# An antibody Fv against a phage thioredoxin

The target was TrxA, a protein of the thiol-disulfide isomerase and thioredoxin family from an uncultured Caudovirales phage.

Target sequence: MNMKILKFSASWCGPCKMLSMTIKGIEDQIPYPVEEIDIDVNTEMAQKYSIRGVPTMVLVDGDKEVKRKVGAMTTPELKQFLSI

Starting Fv, numbered sequentially along each chain: VH: EVQLVESGGGLVQPGGSLRLSCAASGFTLRNYVMHWVRQAPGKGLEWVASIDTEDGSTYYADSVKGRFTISADTSKNTAYLQMNSLRAEDTAVYYCARAHFLVDGGIYLDYWGQGTLVTVSS VL: DIQMTQSPSSLSASVGDRVTITCRASQSIYNNLAWYQQKPGKAPKLLIYSASFLQSGVPSRFSGSRSGTDFTLTISSLQPEDFATYYCQQGKNPTRFILTFGQGTKVEIK

Structure prediction before any mutation:
Amino acid sequence: MNMKILKFSASWCGPCKMLSMTIKGIEDQIPYPVEEIDIDVNTEMAQKYSIRGVPTMVLVDGDKEVKRKVGAMTTPELKQFLSI
Amino acid sequence: EVQLVESGGGLVQPGGSLRLSCAASGFTLRNYVMHWVRQAPGKGLEWVASIDTEDGSTYYADSVKGRFTISADTSKNTAYLQMNSLRAEDTAVYYCARAHFLVDGGIYLDYWGQGTLVTVSS
Amino acid sequence: DIQMTQSPSSLSASVGDRVTITCRASQSIYNNLAWYQQKPGKAPKLLIYSASFLQSGVPSRFSGSRSGTDFTLTISSLQPEDFATYYCQQGKNPTRFILTFGQGTKVEIK
């Protein structure tokens, strides 16, 4: 398995920063690498995954999308998204 | 710099038509939701119409449904509001505005044009 | 349909005063509320998005908060440039892009 998390965000996005803090708070429990993607810089990736809102977390296995969550998450919601 | 410039307002008789334009610069319309919001003299803000420039979906306030048509031409980076069967109560300043992205599932108008006045009077 | 009840409709205040404006949504909208400032003859300007986040360039004396369906805009120390009309706006409807504004609150110099 080649699982990773794509976190789509923007520098101007307050809720994106809140999600980053939630991720940091449980980073030792996260089983996949988290790749930060700025939608204003990497427009190709945002288009590839049809990103229509920030923050958006997408779990991928290689190039295949497994699931996604739009919006900031609390710690319990993040654990549920990660199945931990 | 992001700018939105409305044009096409003016004086029109009841039952008449006008087409408003919203020329965008400093960003491309693609992947944005564009909105028209109006303000009657001395009154508050009223949402009129929205267009998702990616898939072309359109949405209208009940007060304008069937009479107004929002559209966008991404090759000209311009949104439009075709207003038909105009009534006195349509008299207002019409603003176009941009929603950058859905932020945490919500819509927020981060840039507005200067507005264009439409007066519907006999 | 979601209705926004904004209060007060107007208030008079002095420079340096703490000013509080409220909006109540007719049903839950989560944090999906914006606050706008509008000066006479000008377009509205976004102040607060997602209930409590300041738009870039907005002074820190502005703050927003939520308690259930009640939302508050606070100006901690009113400045001369803050005399304006303020509007709340909900946009909780990701499939329909429908917006609703409150009626507005005019903040006047005392």
């Amino acid at each position: 398995m080649n699982m990773k998390i794509l976190k789509f965000s923007a520098s101007w996005c307050g809720p994106c920063k809140m999600l980053s803090m939630t991720i940091k708070g449980i980073e030792d429990q996260i089983p996949y690498p988290v790749e930060e993607i700025d939608i204003d810089v990497n427009t190709e990736m945002a288009q590839k995954y049809s990103i229509r809102g920030v923050p958006t977390m997408v779990l991928v296995d290689g190039d295949k999308e497994v699931k996604r969550k739009v919006g900031a998450m609390t710690t319990p919601e993040l654990k549920q998204f990660l199945s931990i | 710099e992001v700018q939105l410039v409305e044009s096409g307002g003016g004086l029109v008789q009841p039952g008449g038509s006008l087409r408003l334009s919203c020329a965008a610069s400093g960003f491309t319309l693609r992947n944005y939701v564009m909105h028209w919001v109006r303000q009657a003299p001395g009154k508050g803000l009223e949402w009129v119409a929205s267009i998702d420039t990616e898939d072309g979906s359109t949405y209208y306030a009940d007060s304008v449904k069937g009479r107004f048509t929002i559209s966008a031409d991404t090759s000209k980076n311009t949104a439009y509001l075709q207003m038909n069967s105009l009534r006195a109560e349509d008299t207002a300043v019409y603003y176009c505005a941009r929603a950058h992205f859905l932020v945490d599932g919500g819509i927020y108008l981060d840039y507005w044009g200067q507005g264009t006045l439409v007066t519907v009077s006999s | 349909d979601i209705q926004m009840t904004q209060s007060p409709s107007s208030l008079s205040a002095s420079v340096g005063d703490r000013v509080t404006i409220t909006c109540r949504a007719s049903q839950s909208i989560y944090n999906n509320l914006a606050w706008y400032q509008q000066k006479p003859g000008k377009a509205p300007k976004l102040l607060i998005y997602s209930a409590s986040f300041l738009q870039s360039g907005v002074p820190s004396r502005f703050s927003g908060s939520r308690s259930g369906t009640d939302f508050t805009l606070t100006i901690s120390s009113l400045q001369p440039e803050d005399f304006a009309t303020y509007y709340c706006q909900q946009g909780k409807n990701p499939t329909r892009f429908i917006l609703t504004f409150g009626q507005g609150t005019k903040v006047e110099i005392k």

Every structure and binding outcome described here was predicted by computation, and none was measured in an assay.

## CDR-H2 and CDR-H1

The first mutant changed heavy-chain glutamate 54 to arginine and was predicted to bind worse than the starting design. Glu54, in CDR-H2, had formed a salt bridge with target Arg52, as had heavy-chain Asp52. With arginine there, the antibody could not be placed reliably on the target. The charge reversal probably turned attraction into repulsion. The starting design remained the baseline, the best design so far and the parent of the next mutant.

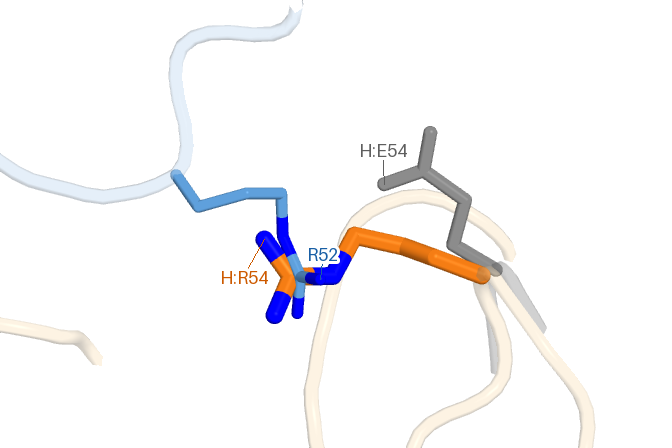
Heavy-chain glutamate 54 to arginine, laid onto the earlier design's pose near target Arg52, with the old side chain gray, the new one orange and target residues blue. Each close-up shows one of several predicted models, with close polar atoms joined by dashes; the text counts only contacts that most of the models share.

Changing heavy-chain arginine 30 to tyrosine left predicted binding about the same. Neither side chain at this CDR-H1 position kept a steady contact with the target, which may be why trading a positive charge for an aromatic ring mattered so little. The baseline kept Arg30.

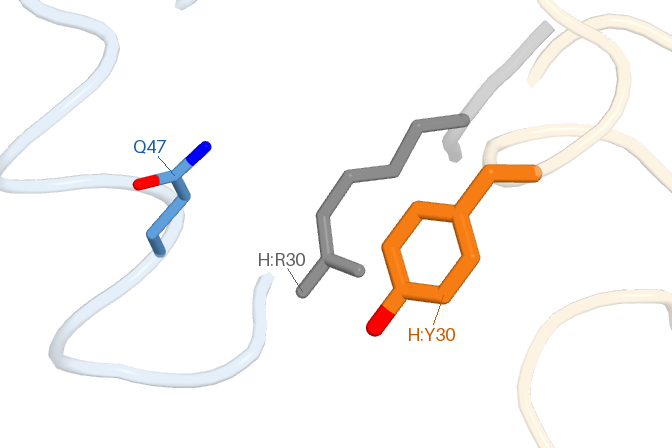
Heavy-chain arginine 30 to tyrosine, with target Gln47.

## CDR-H3 and the neighboring light chain

The next mutant combined heavy-chain valine 103 to proline with light-chain phenylalanine 53 to tyrosine, and it was predicted to bind worse. Val103, in CDR-H3, had rested against target Trp12 and Pro15, while Phe53, in CDR-L2, had covered target Gly14, Pro15 and Met18. The mutant's position on the target was uncertain. Proline restricts the backbone, and tyrosine adds a polar hydroxyl to a ring that lay on a largely nonpolar patch. Either could have been responsible, and both edits were dropped.

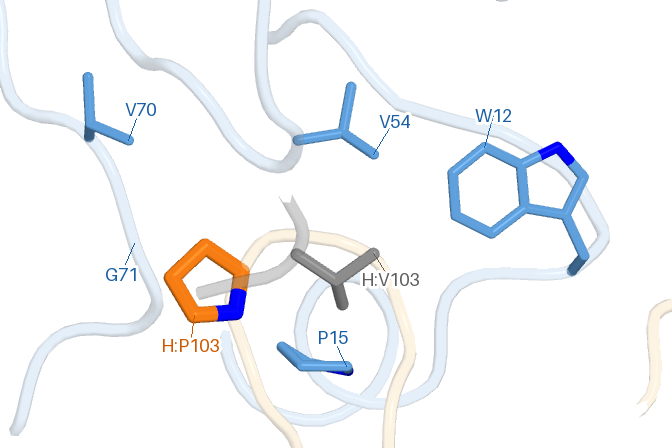
Heavy-chain valine 103 to proline, with target Trp12, Pro15, Val54, Val70 and Gly71.

Heavy-chain leucine 102 to tyrosine, together with light-chain tyrosine 49 to tryptophan, also gave worse predicted binding. In the baseline, the backbone of Leu102 in CDR-H3 had hydrogen-bonded to the backbone of target Arg52 and Val54. Tyr49, a framework residue, had hydrogen-bonded to the backbone of target Trp12. No dependable model of the complex emerged. Both replacements were bulkier, but this mutant could not show which one mattered, and neither was kept.

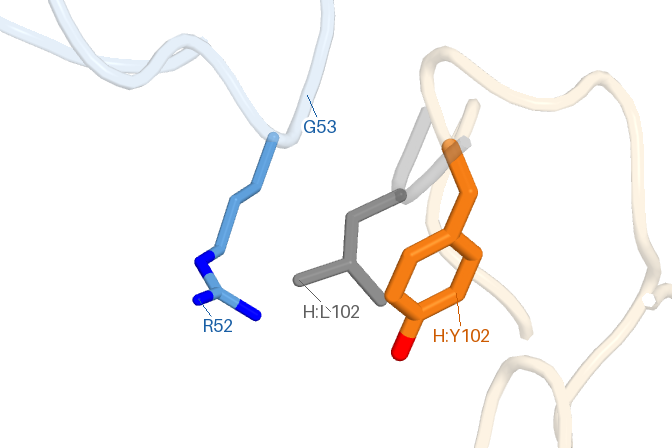
Heavy-chain leucine 102 to tyrosine, with target Arg52 and Gly53.

A mutant carrying heavy-chain tyrosine 32 to isoleucine and heavy-chain leucine 102 to phenylalanine was predicted to bind better. Tyr32, in CDR-H1, had made no lasting contact, whereas Ile32 just grazed target Arg52. Phe102 preserved the backbone hydrogen bonds to target Arg52 and Val54, so an aromatic ring was compatible with that pairing. A closer fit around Arg52 may have helped, although the contacts changed too little to explain the gain or assign it to one edit. Both edits entered the baseline.

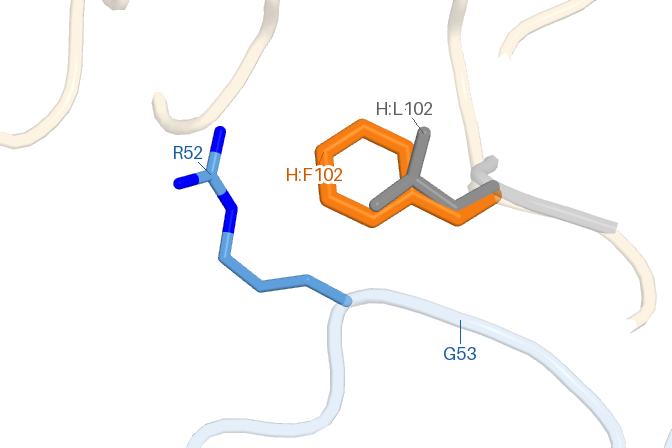
Heavy-chain leucine 102 to phenylalanine, with target Arg52 and Gly53.

With heavy-chain aspartate 104 changed to proline, the antibody was predicted to bind far worse. This CDR-H3 aspartate had lain against target Pro15, paired its backbone with that of target Val54, and hydrogen-bonded to the backbone of target Ala72. The mutant had no trustworthy bound arrangement. Proline lacks both a backbone NH and a polar side chain, so it probably could not sustain these bonds. Asp104 stayed.

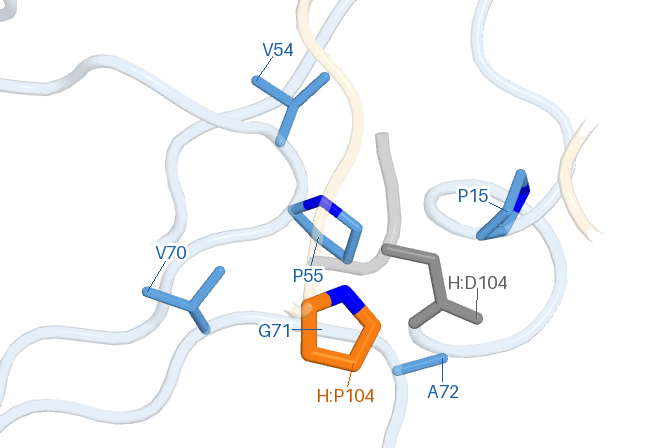
Heavy-chain aspartate 104 to proline, laid onto the earlier design's pose, with target Pro15, Val54, Pro55 and Ala72.

Heavy-chain valine 103 to glycine likewise produced a mutant predicted to bind far worse. Valine had supplied a compact nonpolar surface against target Trp12 and Pro15, and without it the docking became unreliable. Glycine has no side chain to fill that space, and its flexibility may also have loosened a loop that bound through its backbone. The edit was discarded.

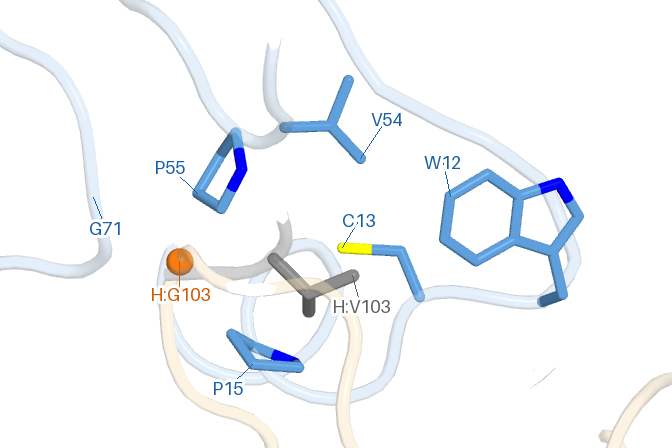
Heavy-chain valine 103 to glycine, with target Trp12, Cys13, Pro15 and Val54.

Light-chain tyrosine 49 to tryptophan was then made alone, and predicted binding was far worse. In this baseline, Tyr49 had hydrogen-bonded to the backbone of target Trp12 and Gly14. The mutant could not be positioned with confidence. Tryptophan is larger and lacks the hydroxyl, so it probably could not reach the same backbone groups. This edit might therefore have sufficed to explain the earlier loss alongside heavy-chain Tyr102. The baseline retained Tyr49.

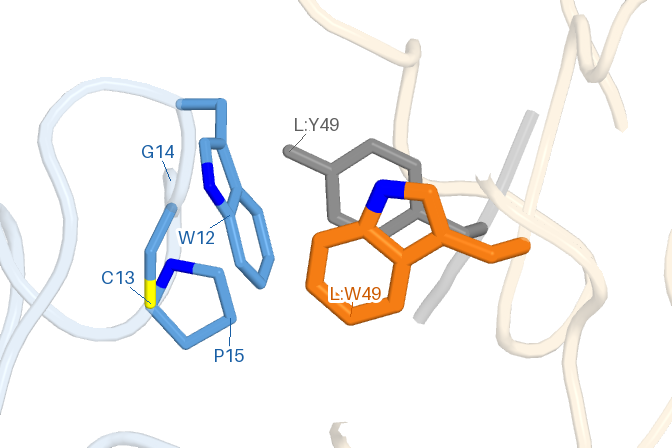
Light-chain tyrosine 49 to tryptophan, with target Trp12, Cys13, Gly14 and Pro15.

Pairing heavy-chain phenylalanine 101 to leucine with light-chain tyrosine 49 to tryptophan gave another mutant predicted to bind far worse. Phe101, in CDR-H3, had nestled against target Ile39, Ile51, Arg52 and Gly53, and Tyr49 had held the target backbone as before. The bound geometry was again unresolved. Because Trp49 alone had caused a large loss, the result said little about leucine. Neither edit was carried forward.

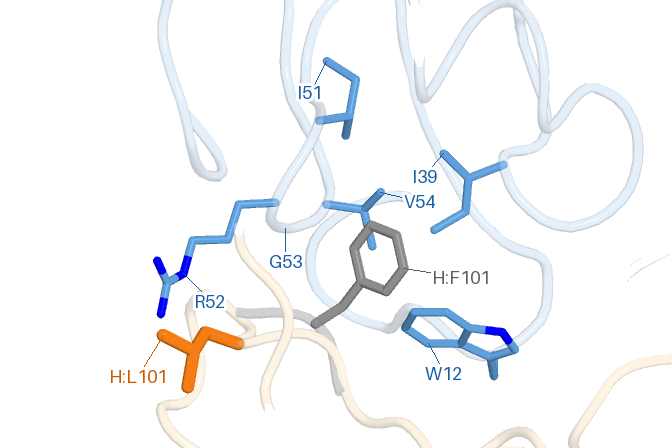
Heavy-chain phenylalanine 101 to leucine, with target Trp12, Ile39, Ile51, Arg52 and Gly53.

The mutant with light-chain serine 50 changed to isoleucine was predicted to bind worse. Ser50, in CDR-L2, had only brushed target Pro15, yet replacing it left no convincing model of the complex. A larger, branched side chain may have crowded Pro15 or the surrounding antibody loops, as a faint contact does not guarantee spare room. Serine was kept.

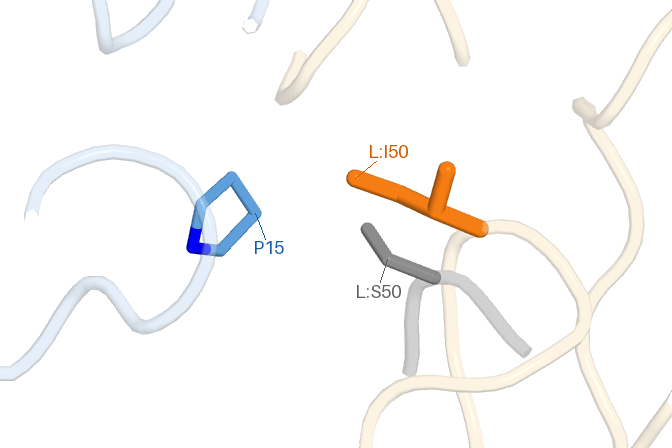
Light-chain serine 50 to isoleucine, with target Pro15.

## CDR-H1 and the flanks of CDR-H3

Heavy-chain leucine 29 to tyrosine and heavy-chain phenylalanine 101 to valine were made together, and the mutant was predicted to bind better. Position 29, in CDR-H1, had no steady target contact before or after. Val101 kept the packing against target Ile39, Arg52 and Gly53, gave up Ile51 and gained Trp12. Heavy-chain Asn31 also acquired a hydrogen bond from its backbone to target Arg52. The smaller valine may have let the loops settle differently, but its effect could not be separated from that of Tyr29. This mutant became the baseline.

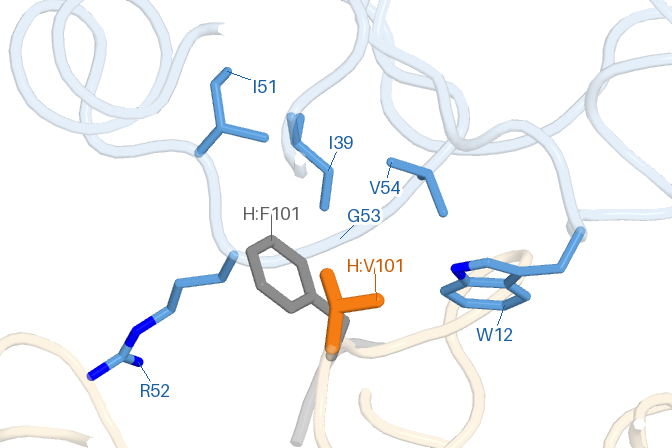
Heavy-chain phenylalanine 101 to valine, with target Trp12, Ile39, Ile51, Arg52 and Gly53.

After heavy-chain aspartate 110 was changed to alanine, predicted binding was far better. Neither residue, at the base of CDR-H3, made a steady contact with the target, and the changes appeared elsewhere. Heavy-chain Thr28 came to lie against target Thr43, while heavy-chain Tyr29 packed against target Ile39 and hydrogen-bonded to its backbone. Heavy-chain Val101 lost contact with target Gly53, and light-chain Tyr49 lost its bond to target Gly14. Removing the charge may have shifted the loops enough to bring CDR-H1 onto the target, although the contacts did not reveal how. Ala110 joined the baseline.

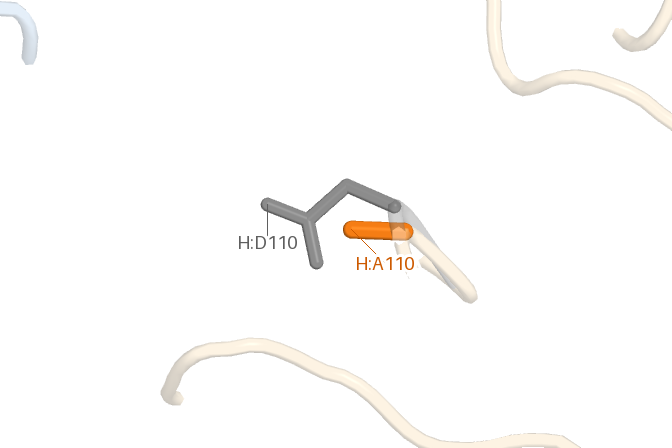
Heavy-chain aspartate 110 to alanine, with no target residue close enough to be drawn.

## The center and edges of the interface

Heavy-chain valine 103 to methionine yielded a mutant predicted to bind far worse. Methionine still touched target Trp12 but exchanged Pro15 for Cys13. Heavy-chain Val101 regained target Gly53, and light-chain Tyr49 gained packing on target Pro15 and a bond to the Gly14 backbone. However, heavy-chain Asn31 and Ile32 both lost their hold on target Arg52. The longer side chain seemed to shift the antibody at the expense of CDR-H1. Together with the glycine mutant, this suggested a space suited to valine's size and shape, and Val103 remained.

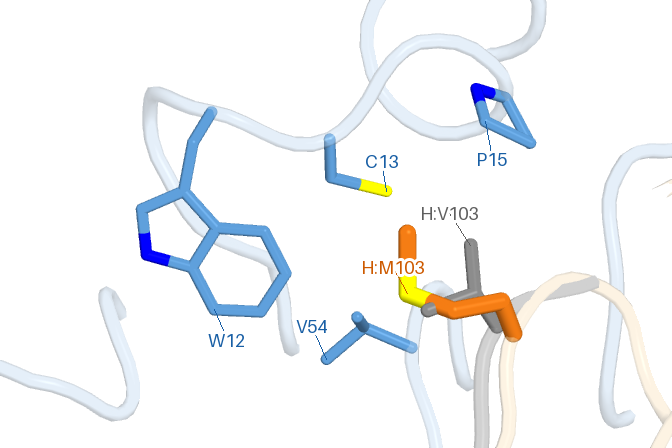
Heavy-chain valine 103 to methionine, with target Trp12, Cys13, Pro15 and Val54.

The combination of heavy-chain aspartate 104 to glycine and light-chain serine 50 to threonine was predicted to bind far worse. Asp104 had engaged target Pro15, Val54 and Ala72, and Ser50 had lightly touched Pro15. The mutant could not be docked with any certainty. Glycine retains a backbone NH but removes the side chain, while threonine adds a branch where isoleucine had already fared poorly. Either edit or both could have contributed, and the baseline was unchanged.

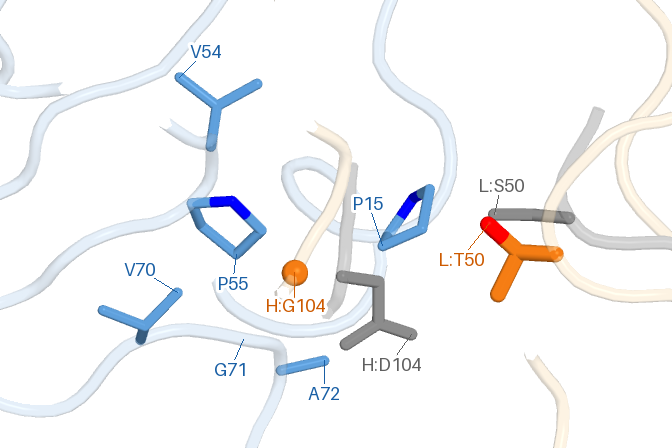
Heavy-chain aspartate 104 to glycine and light-chain serine 50 to threonine, with target Pro15, Val54, Pro55 and Ala72.

For heavy-chain glutamate 54 to aspartate with heavy-chain valine 101 to leucine, the prediction was far worse binding. Glu54 had packed against target Arg52 and formed a salt bridge with it, whereas Asp54 made no steady contact, probably because it was too short. Leu101 kept target Ile39 and Arg52 but lost Trp12. Heavy-chain Thr28 left target Thr43, and heavy-chain Tyr29 released target Ile39, bonding to the Ile51 backbone instead. Light-chain Tyr49 regained its bond to target Gly14. The loss could not be attributed to either edit alone, and both were dropped.

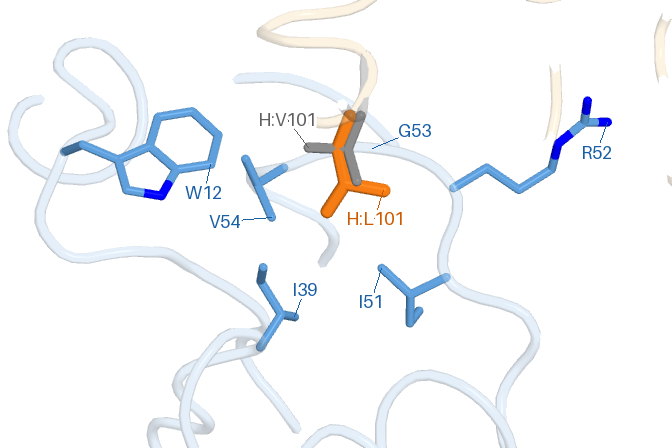
Heavy-chain valine 101 to leucine, with target Trp12, Ile39, Ile51, Arg52 and Gly53.

## The interface as a whole

The best design was the baseline established by the Ala110 edit. It carried heavy-chain Tyr29, Ile32, Val101, Phe102 and Ala110, with the light chain unchanged. It was predicted to bind far better than the starting design, and its interface was modelled with confidence.

Final sequence: VH: EVQLVESGGGLVQPGGSLRLSCAASGFTYRNIVMHWVRQAPGKGLEWVASIDTEDGSTYYADSVKGRFTISADTSKNTAYLQMNSLRAEDTAVYYCARAHVFVDGGIYLAYWGQGTLVTVSS VL: DIQMTQSPSSLSASVGDRVTITCRASQSIYNNLAWYQQKPGKAPKLLIYSASFLQSGVPSRFSGSRSGTDFTLTISSLQPEDFATYYCQQGKNPTRFILTFGQGTKVEIK

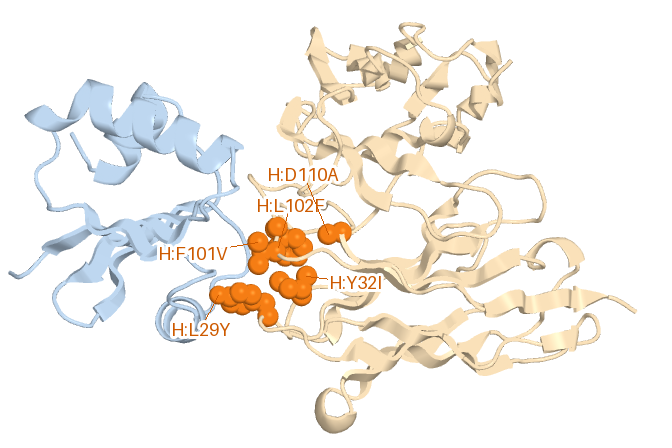
The whole final complex, with the target pale blue, the binder pale orange and the side chains that differ from the start as orange spheres.

The predictions favored a CDR-H3 that paired backbone to backbone with the target, through heavy-chain Phe102 to Arg52 and Val54, and heavy-chain Asp104 to Val54. Asp104 also reached the target Ala72 backbone, and heavy-chain His100 hydrogen-bonded to target Asp40. Compact nonpolar side chains suited the surface around target Trp12, with heavy-chain Val101 extending toward Ile39 and Val103 toward Pro15.

Around target Arg52, the favored design placed acidic heavy-chain Asp52 and Glu54, supported by heavy-chain Ile32 and the Asn31 backbone. Heavy-chain Thr28 and Tyr29 extended the interface to target Ile39, Thr43, Ala46 and Gln47, which occurred once heavy-chain position 110 held a small, neutral alanine. On the light chain, the predictions favored Tyr49 for bonding to the target Trp12 backbone and a small Ser50, with the Phe53 ring lying over target Gly14 and Pro15.

The predictions argued against a positive charge at heavy-chain 54, glycine or methionine at heavy-chain 103, proline at heavy-chain 104, tryptophan at light-chain 49 and isoleucine at light-chain 50. Edits that lost only in pairs, including heavy-chain Asp54, Leu101, Pro103 and Gly104, called for caution but were never tested alone.